# Design review: an antibody Fv against an archaeal PRC-barrel protein

The starting design was an antibody Fv whose heavy-chain (HC) and light-chain (LC) loops sat against an archaeal PRC-barrel domain-containing protein. Every structure and binding outcome here is a prediction, with no experimental affinity data behind it.

Target: MLEEASELMGLQVYTSAGIYLGNVTNLVIDIDKKKVEGLFINETNPLLVEESKAVSVPFRWIQSIGDIIILRYFPKRVSSKKPAAKI

Starting design: VH: EVQLVESGGGLVQPGGSLRLSCAASGFNISKYYMNWVRQAPGKGLEWVSYIELVLGITYYADSVKGRFTISRDNAKNSLYLQMNSLRAEDTAVYYCAREMEPVEDRPPGLTLEYWGQGTLVTVSS VL: DIVMTQSPLSLPVTPGEPASISCRSSQSLLDSNGYEYLDWYLQKPGQSPQLLIYLVSNRLSGVPDRFSGSGSGTDFTLKISRVEAEDVGVYYCMQSYDLLTFGQGTRLEIK

The predicted pose of the binder on its target:
Amino acid sequence: MLEEASELMGLQVYTSAGIYLGNVTNLVIDIDKKKVEGLFINETNPLLVEESKAVSVPFRWIQSIGDIIILRYFPKRVSSKKPAAKI
Amino acid sequence: EVQLVESGGGLVQPGGSLRLSCAASGFNISKYYMNWVRQAPGKGLEWVSYIELVLGITYYADSVKGRFTISRDNAKNSLYLQMNSLRAEDTAVYYCAREMEPVEDRPPGLTLEYWGQGTLVTVSS
Amino acid sequence: DIVMTQSPLSLPVTPGEPASISCRSSQSLLDSNGYEYLDWYLQKPGQSPQLLIYLVSNRLSGVPDRFSGSGSGTDFTLKISRVEAEDVGVYYCMQSYDLLTFGQGTRLEIK
Repeated sequence: MLEEASELMGLQVYTSAGIYLGNVTNLVIDIDKKKVEGLFINETNPLLVEESKAVSVPFRWIQSIGDIIILRYFPKRVSSKKPAAKI
Repeated sequence: EVQLVESGGGLVQPGGSLRLSCAASGFNISKYYMNWVRQAPGKGLEWVSYIELVLGITYYADSVKGRFTISRDNAKNSLYLQMNSLRAEDTAVYYCAREMEPVEDRPPGLTLEYWGQGTLVTVSS
Repeated sequence: DIVMTQSPLSLPVTPGEPASISCRSSQSLLDSNGYEYLDWYLQKPGQSPQLLIYLVSNRLSGVPDRFSGSGSGTDFTLKISRVEAEDVGVYYCMQSYDLLTFGQGTRLEIK
């Protein structure tokens, strides 16, 4: 798992409807459990995420990984003020 | 119509091995989280294992880790549980279960919507 | 591991009366997106478990509206407004925030 996770870096991420979300810029890791919790996308498509804010995509939301990442779930529109509003 | 049919249960001696099968129909198992859940006689439900959808990473309850191996065969649309080094406390009905379909306002939560009828494993000398 | 604790473990109820089952988790089931991963299942005598309620309060299609779920954080409740004979069985809560863990079960019986 961890040794394969670096291959996800830079991959394009699309919703199940074929809408581009962004590129993987980092991984969210649970250090205590030594597992990848999700994908971090620093710059997002403003059609999906208000103000192109960064999002963390849980691993459970991924449908497939190949040359691109396809999600099995993504909220219709993500408010920029919810999970990424904290500093 | 989603159907899950477990098979391969039976009587086995402690230290023995057994392989359970779950035949799925009405859906493609490659697109959903699939689980094993067990229930010892007169006891409650215990989650055993699931296989991660994309990378095929396997997760186990601590009680079976290192002894049980979950796998799937997408071509046969089937889920398997290889059980090794069996103990008396592994005696249970083993259920195969599939996650609920994610939709716009329902994220993947691994809610177990579909269950098979179960197959009985008895570990006894 | 997240421990799920149900109360009571045995619940005798007179038909037509309400019933309430408590479920407590050892940690919050709330994710960063506002979802809480708490489900309720019923296992009727001699049957496989069946889903009743998902994500705290959502009834599965076909589940009677006398069943309702509520709660947040670590404390959750399943209520049956008027118990019927067909409601007999063992009720389980389950978390799916970190792997999957069931509560011990609550046996509902007609007295």

Numbering is sequential along each chain, and residues without an HC or LC label are the target's.

CDR-H2 lay against Phe59 and the stretch from Ile62 to Ile65. CDR-H3 covered Arg60, Trp61, Arg72 and Tyr73, with HC Glu99 forming a salt bridge to Arg72. LC Tyr35 hydrogen-bonded to Tyr73, the backbone of LC Ser96 bonded to Arg60, and LC Asp98 paired with Lys33 and Lys35. Each candidate was compared with its parent, the best design up to that point.

## HC L53F

Relative to the starting design, HC L53F in CDR-H2 was predicted to bind better. The leucine had rested against Arg72, while the phenylalanine reached Gln63 as well. A flat ring can lie along such long polar side chains, which may explain the gain. HC Glu104 also traded its backbone hydrogen bond to Tyr73 for a salt bridge with Lys76. This candidate became the parent.

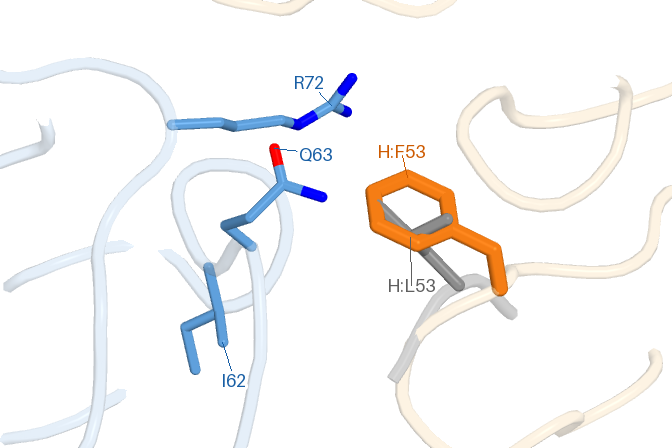
HC L53F near Ile62, Gln63 and Arg72, with the old side chain in gray, the new one in orange and target residues in blue. These views use one predicted model apiece and draw its polar contacts as dashes; some don't hold up in repeat predictions, and the text doesn't count them.

## HC Y59F

HC Y59F, also in CDR-H2, was predicted to make the antibody bind about the same. Both rings lay against Lys35, suggesting that the tyrosine hydroxyl added little. The parent was kept.

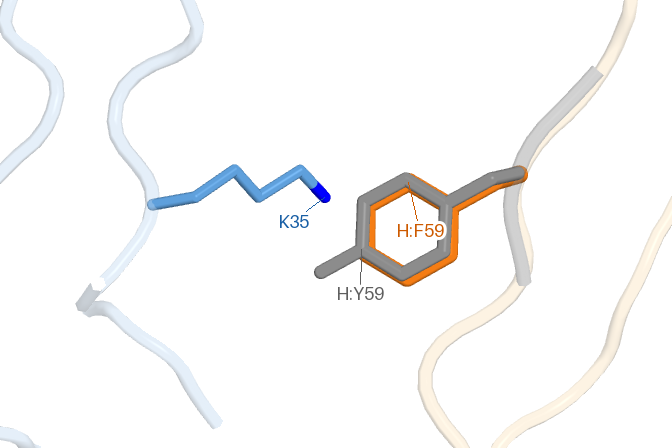
HC Y59F beside Lys35.

## HC F53V, LC Y35P and LC L99R

HC F53V, LC Y35P and LC L99R left a much weaker predicted binder. The short valine only grazed Gln63 and Arg72, and proline in CDR-L1 removed the hydrogen bond to Tyr73. LC position 99, in CDR-L3, stayed clear of the target. Losing either aromatic side chain could have been costly, and all three edits were dropped.

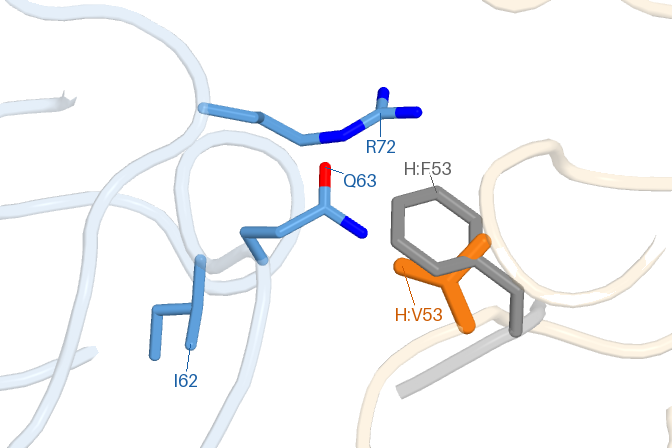
HC F53V with Ile62, Gln63 and Arg72.

## HC I57Q, HC Y59E and LC N33I

The form carrying HC I57Q, HC Y59E and LC N33I was modelled to grip the target more tightly. In CDR-H2, isoleucine had touched Met1, whereas glutamine hydrogen-bonded to the backbone of Val36. The new glutamate gave up the tyrosine's packing and only brushed Lys33 and Lys35.

In CDR-L1, asparagine had met Trp61 alone, but isoleucine also reached Tyr73 and Pro75, a patch suited to a nonpolar side chain. Either the new bond or this packing could have helped. All three edits were carried forward.

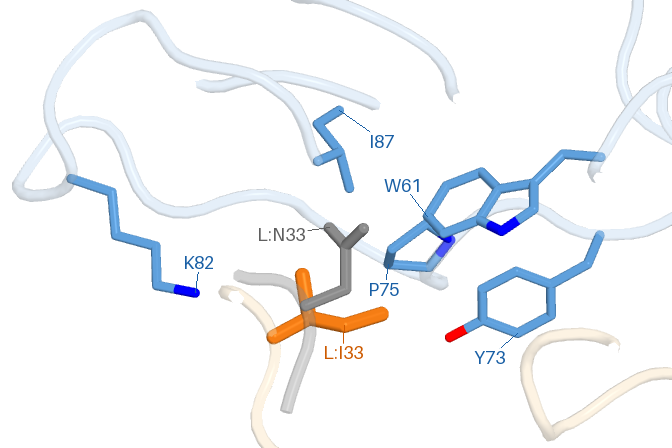
LC N33I among Trp61, Tyr73, Pro75, Lys82 and Ile87, with the old binder laid onto the new pose.

## HC R106H, HC P107N and LC I33V

According to the model, HC R106H, HC P107N and LC I33V likely diminished binding greatly. In CDR-H3, histidine met Tyr73 more fully than arginine had, while asparagine replaced the proline's packing against Trp61 and Tyr73 with a backbone hydrogen bond to Tyr73. The smaller valine lost Tyr73 and picked up Ile87. Removing the proline may have loosened the loop, though its effect was not isolated. The parent stood.

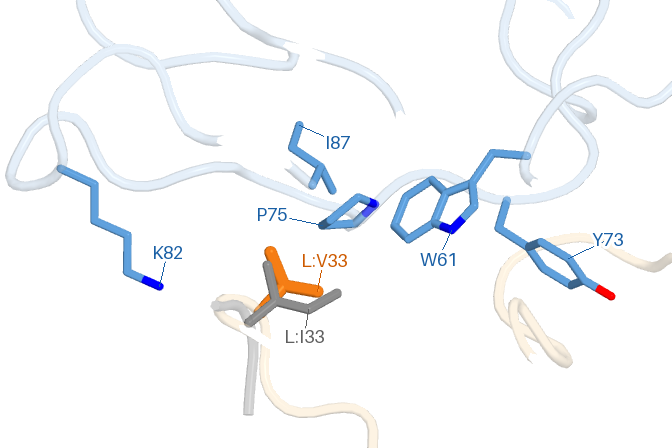
LC I33V with Trp61, Tyr73, Pro75, Lys82 and Ile87.

## HC Y33L, HC P108F and LC S96Q

Much weaker binding was computed for HC Y33L, HC P108F and LC S96Q. Leucine in CDR-H1 lost the tyrosine's contact with Arg60, and glutamine in CDR-L3 lost the serine's backbone bond to it. Phenylalanine kept the CDR-H3 proline's neighbours, Trp61, Arg72 and Tyr73, adding Arg60 and a backbone bond to Trp61. Those additions apparently could not offset the losses at Arg60 or the removal of a rigid proline. The candidate was set aside.

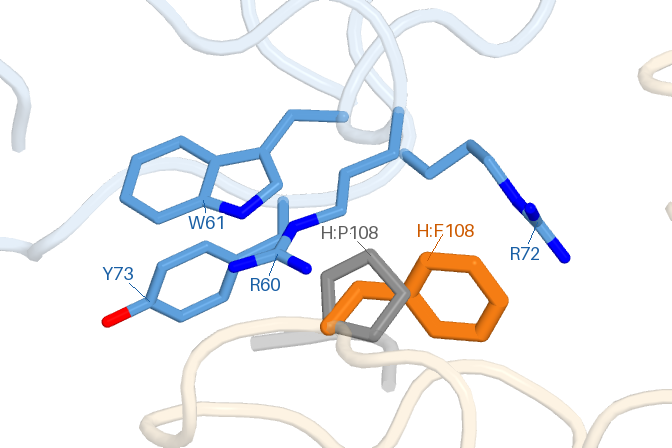
HC P108F among Arg60, Trp61, Arg72 and Tyr73.

## HC E101P, HC V103T and LC D98H

Against the parent, the candidate with HC E101P, HC V103T and LC D98H was predicted to bind better. The edits' own contacts did not explain why: HC position 103 skimmed Tyr73 before and after, and the other two had no lasting contact, LC Asp98 having already left its lysines.

Proline may have stiffened CDR-H3. Elsewhere, HC Tyr33 regained Arg72, HC Leu55 moved from Val36 to Ile65, and HC Glu59 settled against Lys35. This candidate became the parent.

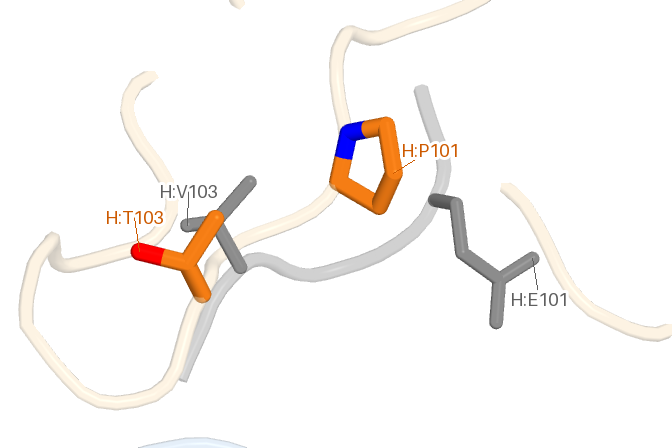
HC V103T and HC E101P, with no target residue close enough to be drawn.

## HC E59W, HC T103I and LC I33L

HC E59W, HC T103I and LC I33L made no clear difference to predicted binding. Tryptophan still lay against Lys35 but gave up the glutamate's salt bridges to Lys33 and Lys35. It also removed a negative charge near Glu37, which may have compensated. Leucine kept Trp61 and Pro75 but lost Tyr73, and HC position 103 lost its faint touch there. The parent was retained.

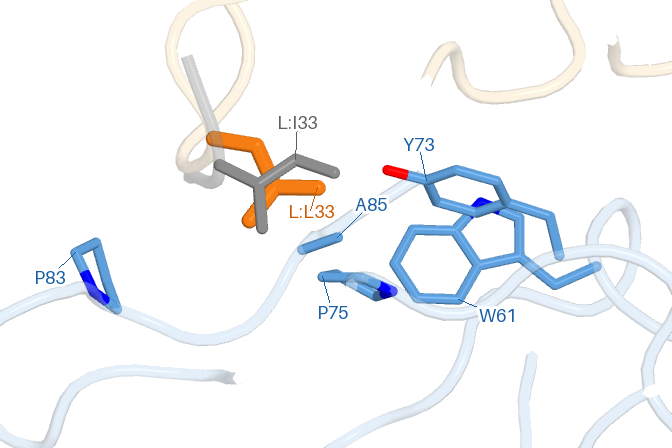
LC I33L with Trp61, Tyr73, Pro75, Pro83 and Ala85.

## LC Y35H, LC Y37Q and LC Y97E

LC Y35H, LC Y37Q and LC Y97E left a weaker binder in the prediction. These CDR-L1 and CDR-L3 tyrosines had only skimmed Tyr73 or Arg60, and their replacements made no lasting contact. However, LC Ser96 lost its bond to Arg60 and LC Ile33 lost Pro75, so the rings may have supported their neighbours. None of the edits was kept.

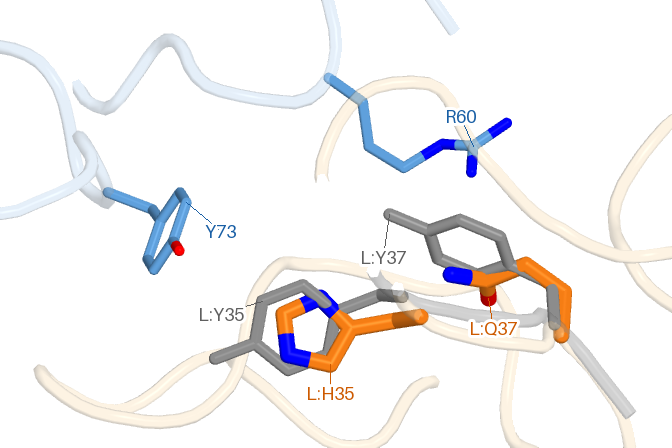
LC Y35H and LC Y37Q near Arg60 and Tyr73.

## HC Q57L, HC P108A and LC G34A

The HC Q57L, HC P108A and LC G34A form was expected to grip far less tightly. Leucine, whose side chain cannot hydrogen-bond, lost Lys35 and Val36 and kept only Met1. Alanine in CDR-H3 made backbone bonds to Arg60 and Trp61 but lost the proline's broad packing, while alanine in CDR-L1 merely brushed the target's tail. The antibody also moved on the target, leaving the cause hard to assign. The parent stayed.

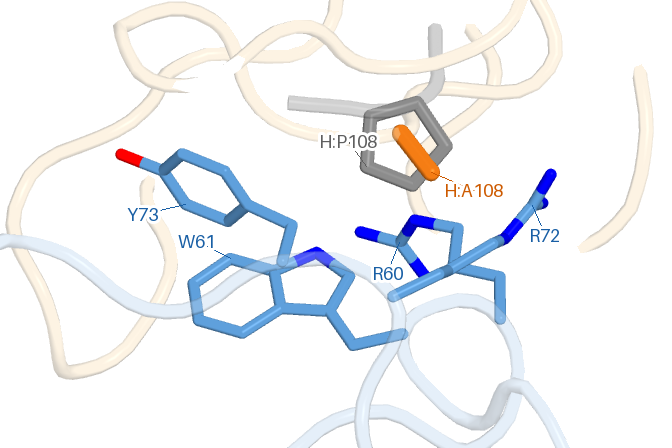
HC P108A with Arg60, Trp61, Arg72 and Tyr73.

## HC E52D, HC L55F and LC Y37R

In the model, HC E52D, HC L55F and LC Y37R likely diminished binding. In CDR-H2, the shorter aspartate drew back from Phe59, while phenylalanine added Met1 and Leu8 to the leucine's contacts with Phe59 and Ile65. Arginine lost the tyrosine's light touch on Arg60, and LC Ser96 again lost its bond there. A positive charge may be unwelcome near Arg60, or the larger ring may have disturbed the fit. The edits were discarded.

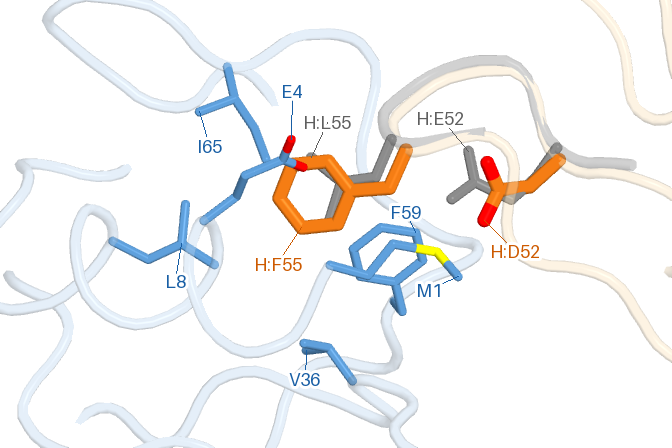
HC L55F and HC E52D with Met1, Glu4, Leu8, Val36, Phe59 and Ile65.

## HC P107L

Weaker binding was computed for HC P107L. Leucine added Trp61 to the proline's contact with Tyr73, but the antibody sat differently: HC Phe53 left Gln63 and Arg72, and HC Tyr33 also left Arg72. The proline probably helped hold CDR-H3 in a shape that suited the wider interface, and it was kept.

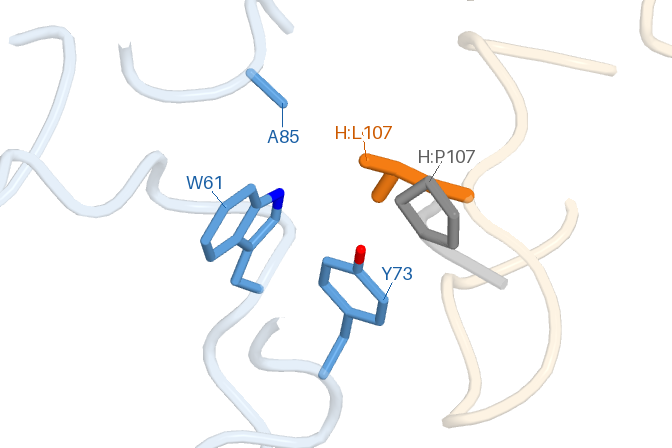
HC P107L near Trp61, Tyr73 and Ala85.

## HC F53R

Compared with the parent, HC F53R was predicted to bind far worse. Arginine hydrogen-bonded to the backbone of Ile62 and Gln63, but replaced the ring's packing against Arg72 with a nearby positive charge. HC Tyr33 and HC Pro108 lost Arg72 too, consistent with repulsion disrupting the site. The phenylalanine stayed.

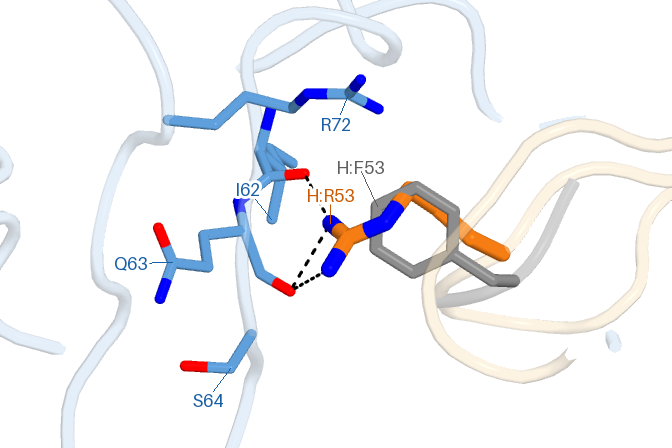
HC F53R with Ile62, Gln63, Ser64 and Arg72.

## HC E52D

HC E52D alone was predicted to leave binding about the same. Aspartate met Phe59 as glutamate had, so either length seemed acceptable. This suggests that the earlier loss involved HC L55F or LC Y37R. The parent was unchanged.

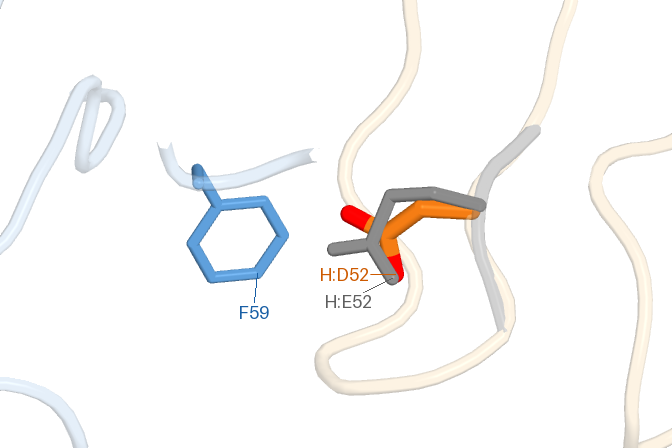
HC E52D beside Phe59.

## HC F53L, HC G109D and HC L110I

HC F53L, HC G109D and HC L110I left a much weaker modelled binder. Leucine still touched Gln63 and Arg72, and both CDR-H3 positions met Arg60 much as before. However, HC Glu99 switched its salt bridge from Arg72 to Arg60, and LC Ile33 lost Tyr73 and Pro75. Replacing the flexible glycine may have reshaped the loop, compounding the loss of the ring. The candidate was not kept.

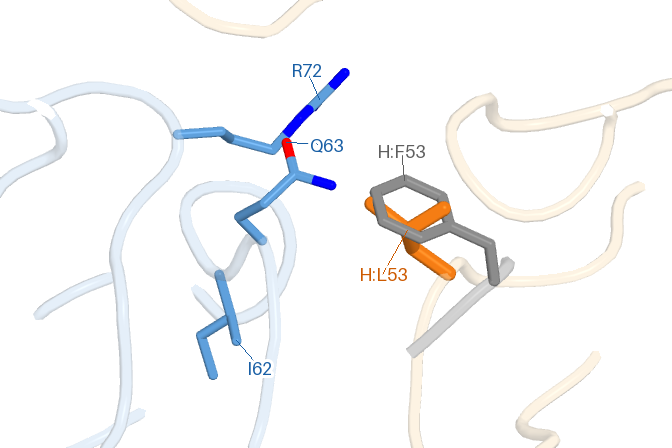
HC F53L with Ile62, Gln63 and Arg72.

## The resulting design

The best design combined HC L53F, I57Q, Y59E, E101P and V103T with LC N33I and D98H. It was predicted to bind far better than the start, and its interface was modelled with confidence.

Final design: VH: EVQLVESGGGLVQPGGSLRLSCAASGFNISKYYMNWVRQAPGKGLEWVSYIEFVLGQTEYADSVKGRFTISRDNAKNSLYLQMNSLRAEDTAVYYCAREMPPTEDRPPGLTLEYWGQGTLVTVSS VL: DIVMTQSPLSLPVTPGEPASISCRSSQSLLDSIGYEYLDWYLQKPGQSPQLLIYLVSNRLSGVPDRFSGSGSGTDFTLKISRVEAEDVGVYYCMQSYHLLTFGQGTRLEIK

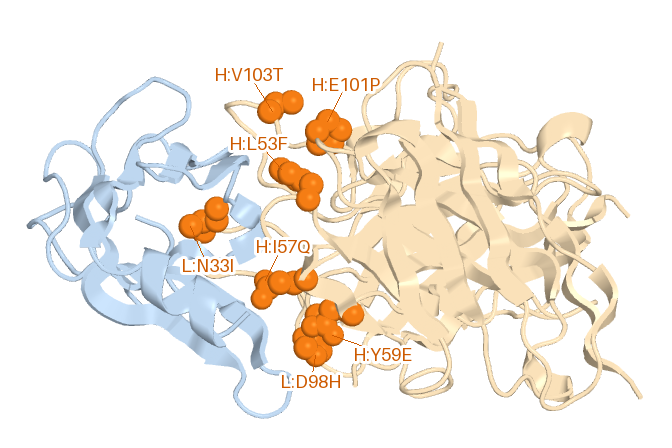
The final complex, with the target in pale blue, the binder in pale orange and side chains that differ from the start as orange spheres.

## What this target wants

The predictions favored close packing around Arg60, Trp61, Arg72 and Tyr73. The clearest preferences, each tested alone, were phenylalanine at HC position 53, against Gln63 and Arg72, and proline at HC position 107, against Tyr73. The best design also kept HC Tyr33 and HC Pro108 on this patch, HC Glu99 paired with Arg72, and LC Ser96 bonded to Arg60.

Around that core, grouped edits pointed to a nonpolar residue at LC position 33 for Trp61 and Pro75, and a hydrogen-bonding glutamine at HC position 57 for the Val36 backbone. Aliphatic HC Val54 and HC Leu55 covered Phe59 and Ile65. HC position 59 appeared to tolerate aromatic or acidic side chains, and HC position 52 accepted either acid.

The predictions disfavored a positive charge beside Arg72 and, less certainly, replacing HC Pro108, HC Gly109 or the light-chain tyrosines at the rim. Extra contact at one position was a poor guide when the surrounding interface gave way.